The target was a thioredoxin domain-containing protein from Gammaproteobacteria.

Target sequence: MTKPYKGLLFLLLFAALSVWADEATKKSAAQNAKPKWYSTDTDGKPRIHLYFFGLKRCPHCREAKPFLPKLTESYPWLQLHQLELMGNRDNINLYIKMAKSLGKEARSVPAFLFCEKMRVGYGGENTTGAMLKQQLEACYQQRAQRLNPMPQRKKTE

Starting nanobody (VHH) sequence: QVQLVESGGGLVQAGGSLTLSCVASGRTSNISPMGWFRQAPGKEREFVAAISWDGGSTNYADSVKGRFTISRDDAKNTVYLQMNSLKPEETAVYYCAAGPFRVYQDESELYIYWGQGTQVTVSS

Modelled complex:
């Protein structure tokens, strides 16, 4: 039984090179990707991206923690990005980049970035939480009308 | 981006004084705070001092309070660390650092710009 050793080595080199090139390409693309405010699901409906930047040690970030899953439970169209800043330079740089794109500075936590808006701080479900829900709902409705316009109802006197 | 360049390190006798400088260049509008960390051989990097973007708030490690003073000159984009009554155990490489956050200024992992370091040696 003779194996074409040269051919096997050649195939392994091609496979290794292909995998390595794929990995490098994926890393480069991820590093250069713009953050998304919106996307579209497979049914053509809008998806709103909410970026939460926080620190585990931050009291207001901890207060916000149980509220975040309530948002995703209430809004199936919401895509939550929970981004820890401690020891995570990529997340710090993302926060800086997103804030700068809005003409703002990334100085405080927690921060909620969504719908091309930035809200800093969390004062509880009845204050900050209620405002976030109102803004998210309004944003979703506006995006849904743009993607799938509904027939306008006739005005009534 | 931001570049940080330290200067002013050197050899000094115990009880002596030394002033470190850190010049910031580049897109400095995002710098707050600026601070100093140090690392002795075989030890973890530790916080020394930080000053806020507006210059009104300073923070010091307990081990240096009353002996070290951090200050800034906004016109020169420069932060200074005046070190008085130096002790041999303060021999270390001193690093200037800058980051965006107003809180947790003693946490090195929240600083994203770092200088090359300057050696301070305090002889007995």

Numbering is sequential along each chain and follows no antibody scheme. The site on the target spanned loops and helices, combining hydrophobic residues (Leu55, Leu85, Met86, Ile92, Tyr95, Ile96) with basic ones (Arg57, Arg89, Lys100, Arg107). The binder engaged it mainly through CDR3.

All structures and binding effects were computed, and none of the binders was made or assayed. Each trial mutated the template, the best binder so far, and mutations were carried forward only where stated.

## Trial 1: position 110

Leucine 110, which lay in CDR3 against target Leu55, Leu85 and Met86, was mutated to tyrosine. The variant was predicted to bind far more weakly and could not be placed reliably. A larger ring with a polar hydroxyl probably fitted this hydrophobic patch poorly.

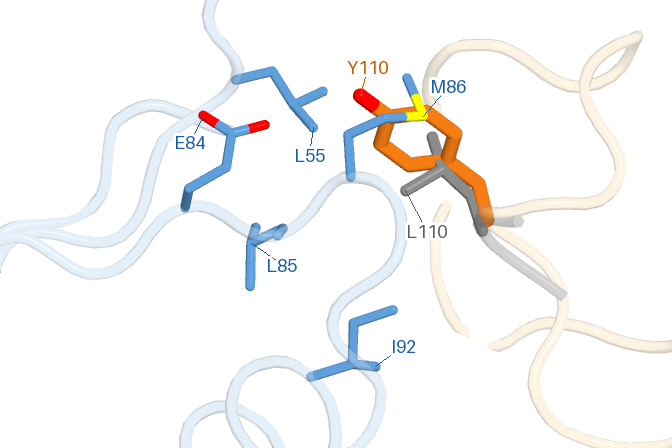
Leucine 110 (gray) to tyrosine (orange), overlaid on the template's pose, with target residues including Leu55, Leu85 and Met86 in blue. The close-ups each come from a single predicted structure, whose polar contacts are dashed; the text goes by what most predictions agree on, which may be fewer bonds.

## Trial 2: position 102

Arginine 102 in CDR3 was mutated to glutamate. The arginine had rested against target Arg107 despite their like charges, with a hydrogen bond joining their backbones. Predicted binding was essentially unchanged, and the template was retained. Glutamate kept the bond and packing and added a salt bridge to that arginine, a gain perhaps offset by the cost of shedding water.

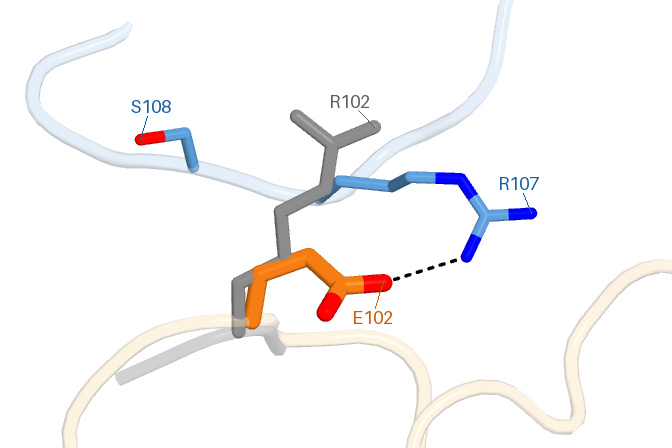
Arginine 102 to glutamate, with target Arg107 and Ser108.

## Trial 3: position 100

Proline 100, a CDR3 contact of target Ile96, was mutated to isoleucine. The result was inferior by the score, and its pose was uncertain. Both residues are nonpolar, so proline's restraint of the backbone may have been what mattered.

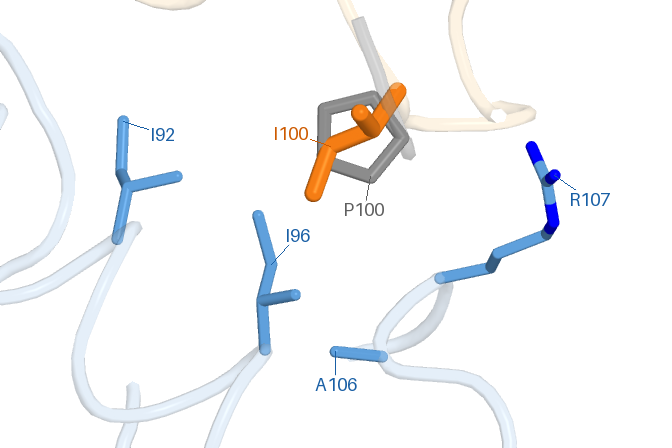
Proline 100 to isoleucine, with target Ile92 and Ile96.

## Trial 4: position 110

Mutating leucine 110 to tryptophan altered the residue facing target Leu55, Leu85 and Met86. Predicted binding was much weaker, and no dependable pose emerged. As with tyrosine, the patch seemed to lack room for an aromatic ring.

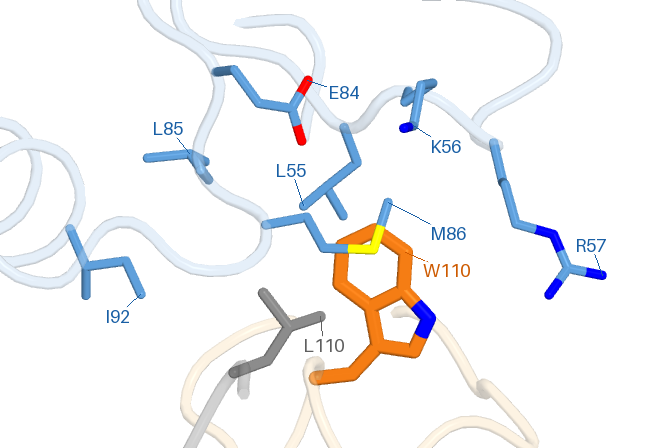
Leucine 110 to tryptophan, with target Leu55, Leu85 and Met86.

## Trial 5: positions 32 and 102

Serine 32 to threonine, in CDR1, was paired with arginine 102 to histidine. The serine had grazed target Arg107, while the arginine had packed against it and bonded to its backbone. The pair was predicted to bind more weakly, with unresolved contacts. Either threonine's branching or histidine's rigid ring could have been responsible.

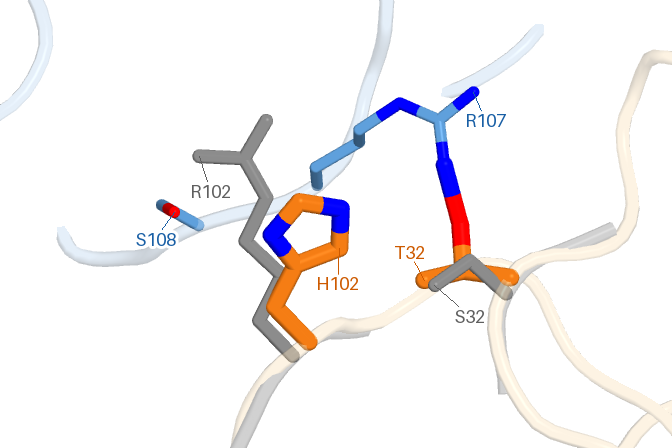
Serine 32 to threonine and arginine 102 to histidine, with target Arg107 and Ser108.

## Trial 6: position 107

Glutamate 107 in CDR3, which formed a salt bridge with target Arg57 and touched target Met86, was mutated to aspartate. By the score, the variant was far inferior, and it lacked a reliable pose. Aspartate keeps the charge but is one carbon shorter, suggesting that reach mattered.

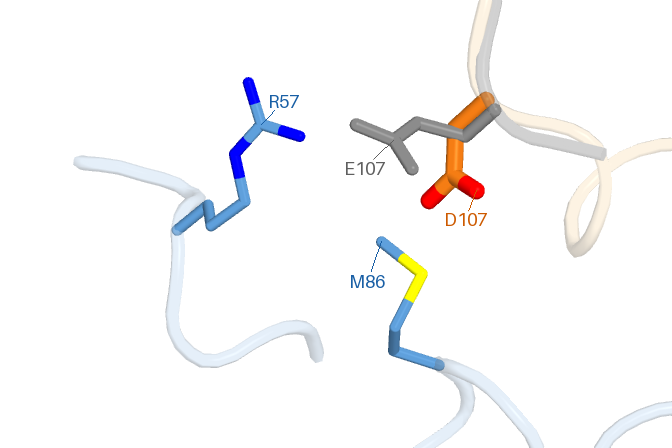
Glutamate 107 to aspartate, overlaid on the template's pose, with target Arg57 and Met86.

## Trial 7: positions 104 and 107

This trial combined tyrosine 104 to aspartate with glutamate 107 to arginine, both in CDR3. The tyrosine had lain against target Leu55 and Arg57, and the glutamate had engaged target Arg57 and Met86. The variant was predicted to bind much more weakly, and its placement was unclear. Lost aromatic packing and repulsion from target Arg57 were plausible but inseparable causes.

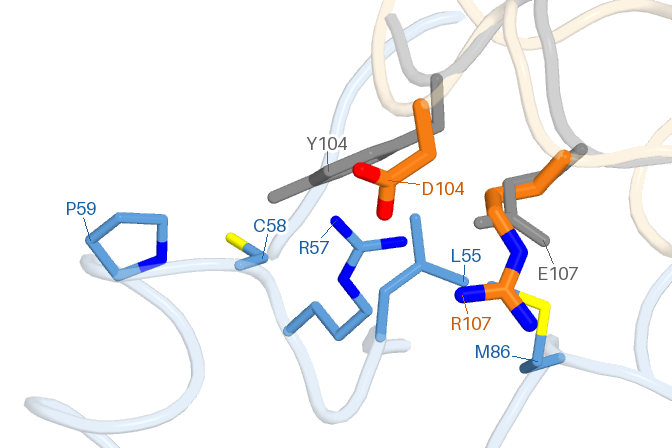
Tyrosine 104 to aspartate and glutamate 107 to arginine, with target Leu55, Arg57 and Met86.

## Trial 8: positions 102 and 107

Arginine 102 to glutamate was combined with glutamate 107 to glutamine, changing the partners of target Arg107 and Arg57, respectively. The combination was inferior by the score and had no well-defined pose. Because the first mutation had been neutral alone, the likelier cause was glutamine's inability to form a salt bridge.

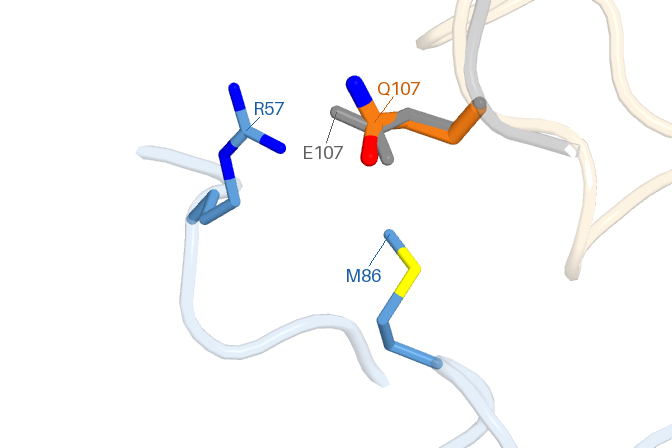
Glutamate 107 to glutamine, with target Arg57 and Met86.

## Trial 9: position 109

Glutamate 109, which rested in CDR3 against target Met86 and Gly87, was mutated to arginine. This variant was predicted to bind more tightly and became the template. Arginine kept both contacts and gained a hydrogen bond between its backbone and that of target Gly87, while binder Pro100 reached target Ile92. The benefit probably came from better seating of the loop, since no new charge pair appeared.

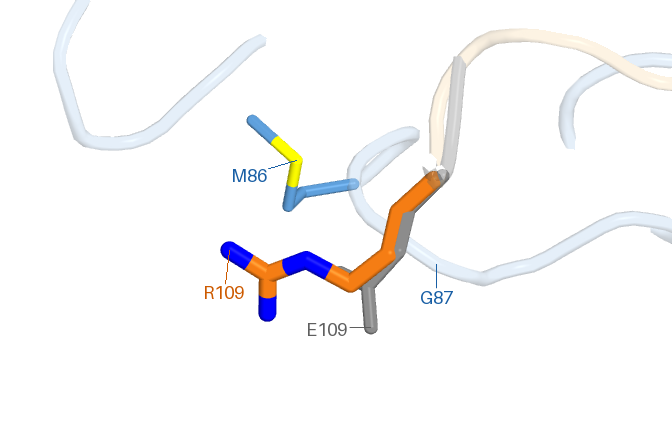
Glutamate 109 to arginine, with target Met86 and Gly87.

## Trial 10: position 32

Serine 32, in marginal contact with target Arg107, was mutated to glycine. Predicted binding fell sharply, leaving no trustworthy pose. So slight a contact did not explain the loss, although glycine may have loosened CDR1.

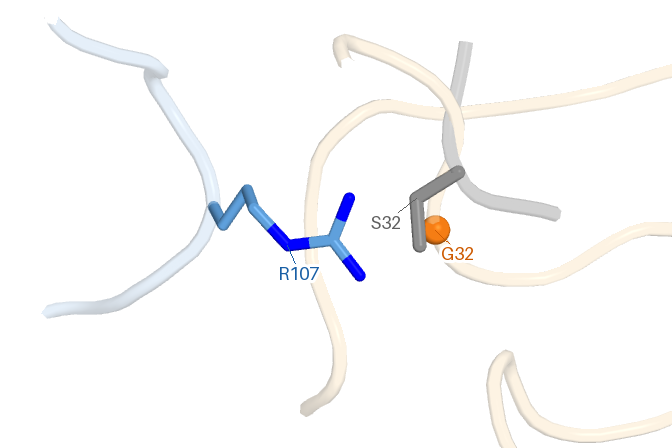
Serine 32 to glycine, with target Arg107.

## Trial 11: position 102

Arginine 102, the backbone partner of target Arg107, was mutated to leucine. The design was far inferior by the score, and its contacts could not be assigned. Given that glutamate had been tolerated, the position appeared to prefer a long, polar side chain of either charge.

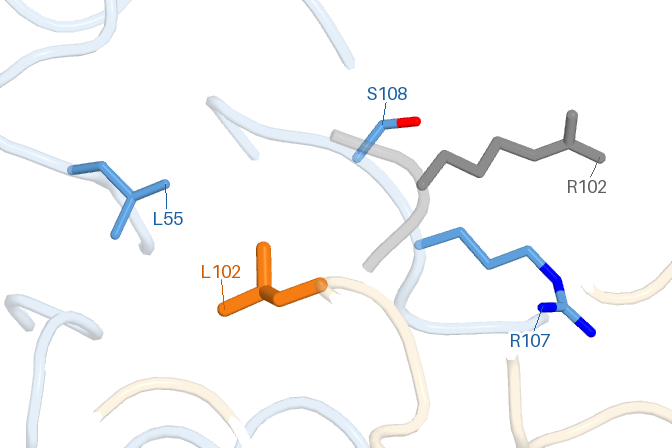
Arginine 102 to leucine, overlaid on the template's pose, with target Leu55, Arg107 and Ser108.

## Trial 12: position 106

Aspartate 106, a CDR3 residue with no consistent target contact, was mutated to glutamate. Tighter binding was predicted, and the mutation joined Arg109 in the template. Glutamate formed a salt bridge with target Arg57, presumably because the extra carbon brought its charge within reach. Binder Asn30 also met target Ile96, and binder Pro100 gained a backbone hydrogen bond to target Arg107.

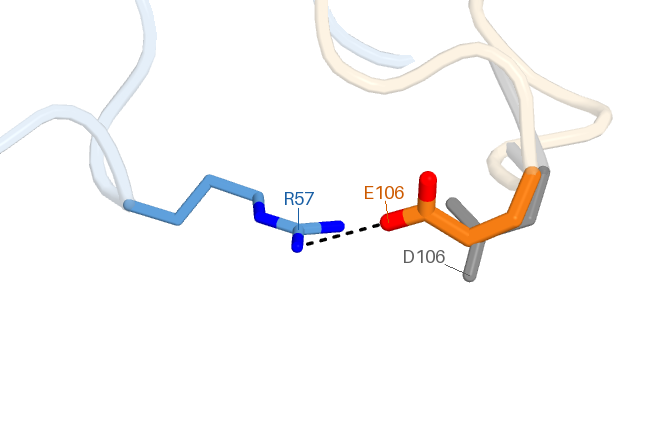
Aspartate 106 to glutamate, with target Arg57.

## Trial 13: positions 102 and 110

Arginine 102 to tryptophan was introduced with leucine 110 to valine. The arginine had contacted target Arg107, and the leucine target Leu55, Leu85 and Met86. The double mutant was predicted to bind far more weakly and had no settled pose. Tryptophan may have been too bulky, valine too short, or both.

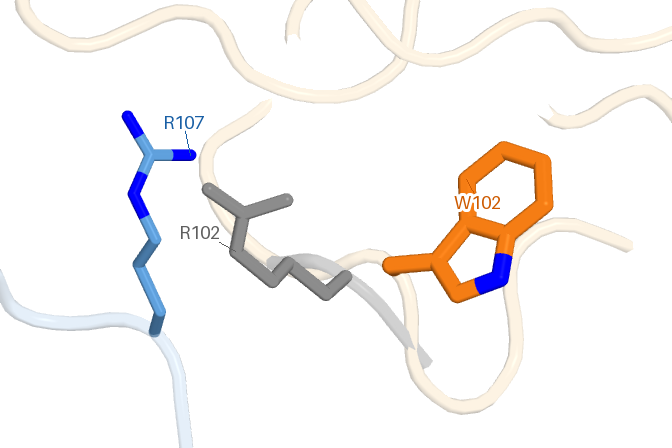
Arginine 102 to tryptophan, with target Arg107.

## Trial 14: position 102

Arginine 102, still lying against target Arg107, was mutated to leucine in the template that now carried Glu106. It was again far inferior by the score, with an uncertain pose. The added salt bridge apparently could not compensate for a nonpolar residue here.

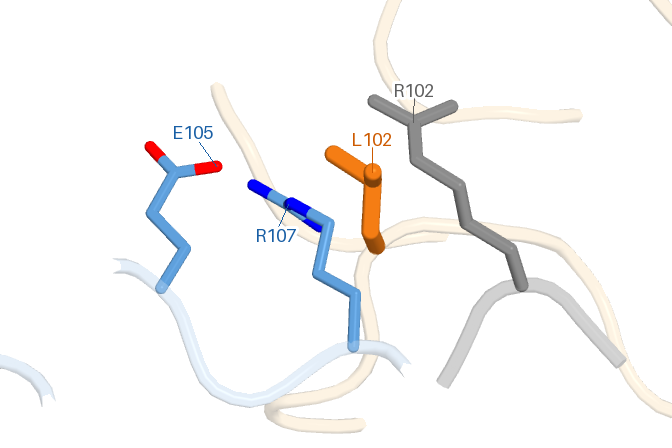
Arginine 102 to leucine, overlaid on the template's pose, with target Glu105 and Arg107.

## Trial 15: position 109

Arginine 109, which touched target Met86 and Gly87 and bonded to the latter's backbone, was mutated to asparagine. Much weaker binding was predicted, without a reliable placement. Both arginine and the original glutamate are longer, so asparagine may have offered too little surface to this target loop.

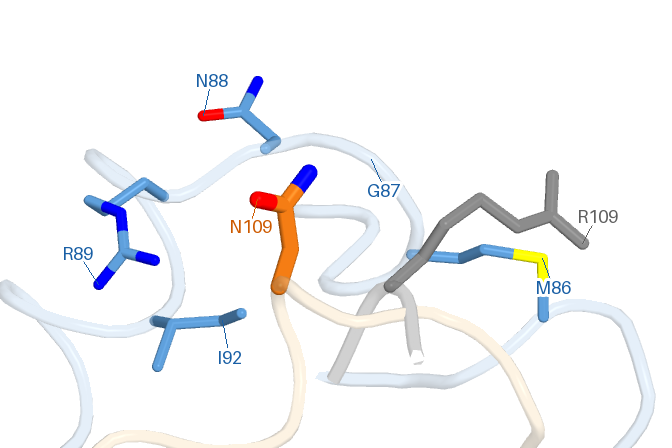
Arginine 109 to asparagine, with target Met86, Gly87 and Asn88.

## Trial 16: positions 53 and 113

Tryptophan 53 to arginine, in CDR2, accompanied tyrosine 113 to phenylalanine, in CDR3. The tryptophan had only brushed target Arg107, and the tyrosine had made no lasting target contact. By the score the pair was far inferior, and its pose was unresolved. The contacts did not account for this, though either residue might have supported the binder's own loops.

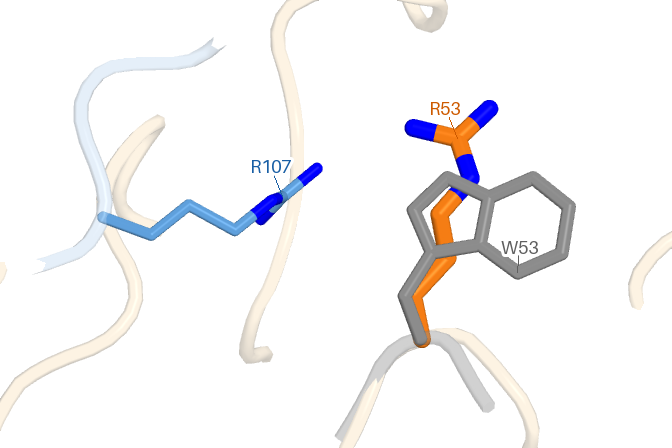
Tryptophan 53 to arginine, overlaid on the template's pose, with target Arg107.

## Trial 17: position 107

Glutamate 107, paired with target Arg57 and touching target Met86, was mutated to threonine. The variant was predicted to bind far more weakly and gave no clear pose. Threonine lacks both the charge and the length that this position seemed to need.

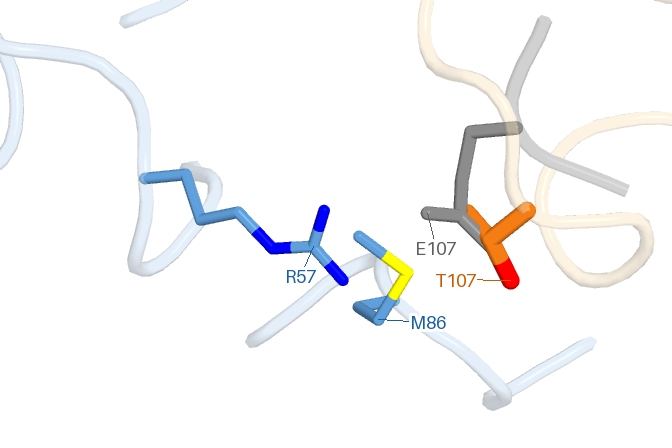
Glutamate 107 to threonine, with target Arg57 and Met86.

## Trial 18: positions 101 and 103

Phenylalanine 101 to leucine was combined with valine 103 to tyrosine in CDR3. The phenylalanine had contacted target Leu85, Ile92, Tyr95, Ala106 and Arg107, whereas the valine had no persistent partner. The variant was superior by the score and became the template.

Leucine retained target Leu85 and Arg107, and tyrosine lightly touched target Arg107 and Ser108. Binder Pro100 lost its hydrogen bond to target Arg107, but the charge of binder Arg102 no longer lay close to that residue. Reduced repulsion may have helped, although removing it in trial 2 had not. The contacts thus left the gain unexplained, and neither mutation could be credited alone.

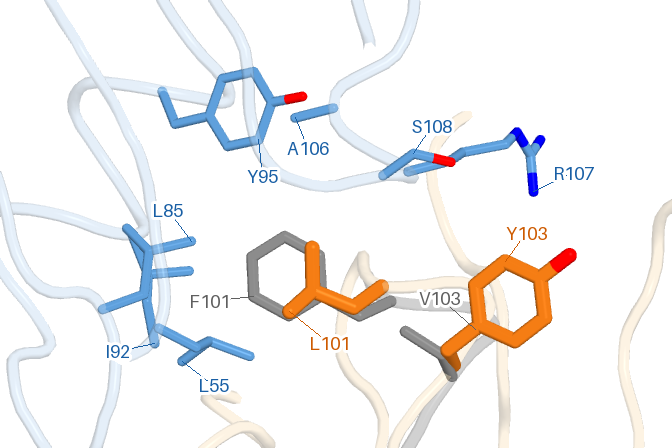
Phenylalanine 101 to leucine and valine 103 to tyrosine, with target Leu85, Ile92, Tyr95, Arg107 and Ser108.

## Final design and target preferences

The best design came from trial 18 and carried Leu101, Tyr103, Glu106 and Arg109. It was predicted to bind far more tightly than the starting nanobody, with a confidently modelled interface.

Final sequence: QVQLVESGGGLVQAGGSLTLSCVASGRTSNISPMGWFRQAPGKEREFVAAISWDGGSTNYADSVKGRFTISRDDAKNTVYLQMNSLKPEETAVYYCAAGPLRYYQEESRLYIYWGQGTQVTVSS

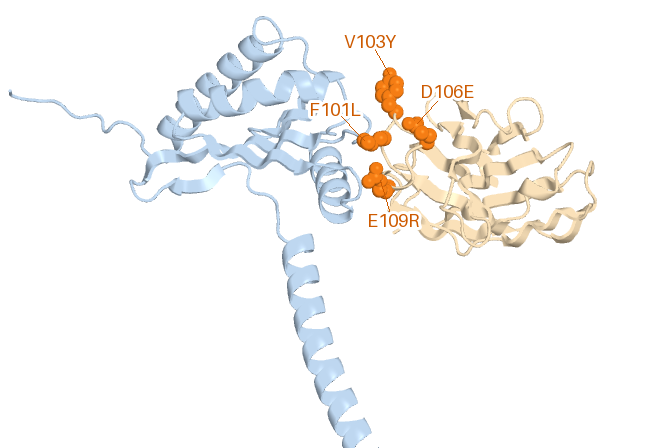
The final complex, with the target pale blue, the binder pale orange and the mutated side chains as orange spheres.

The predictions favored an interface carried by CDR3, with long acidic side chains at binder positions 106 and 107 reaching target Arg57 and binder Tyr104 alongside. The target's hydrophobic surface suited binder Pro100, Leu110 and Ile112, together with Leu101 when paired with Tyr103. Binder position 109 favored a long side chain, preferably arginine, against target Met86 and Gly87. Target Arg107 was best met by arginine or glutamate at binder position 102 and by binder Ser32, which hydrogen-bonded to it in the final model.

In the binder, the predictions argued against aromatic residues at 110, short or uncharged residues at 107, leucine at 102, asparagine at 109, isoleucine at 100 and glycine at 32.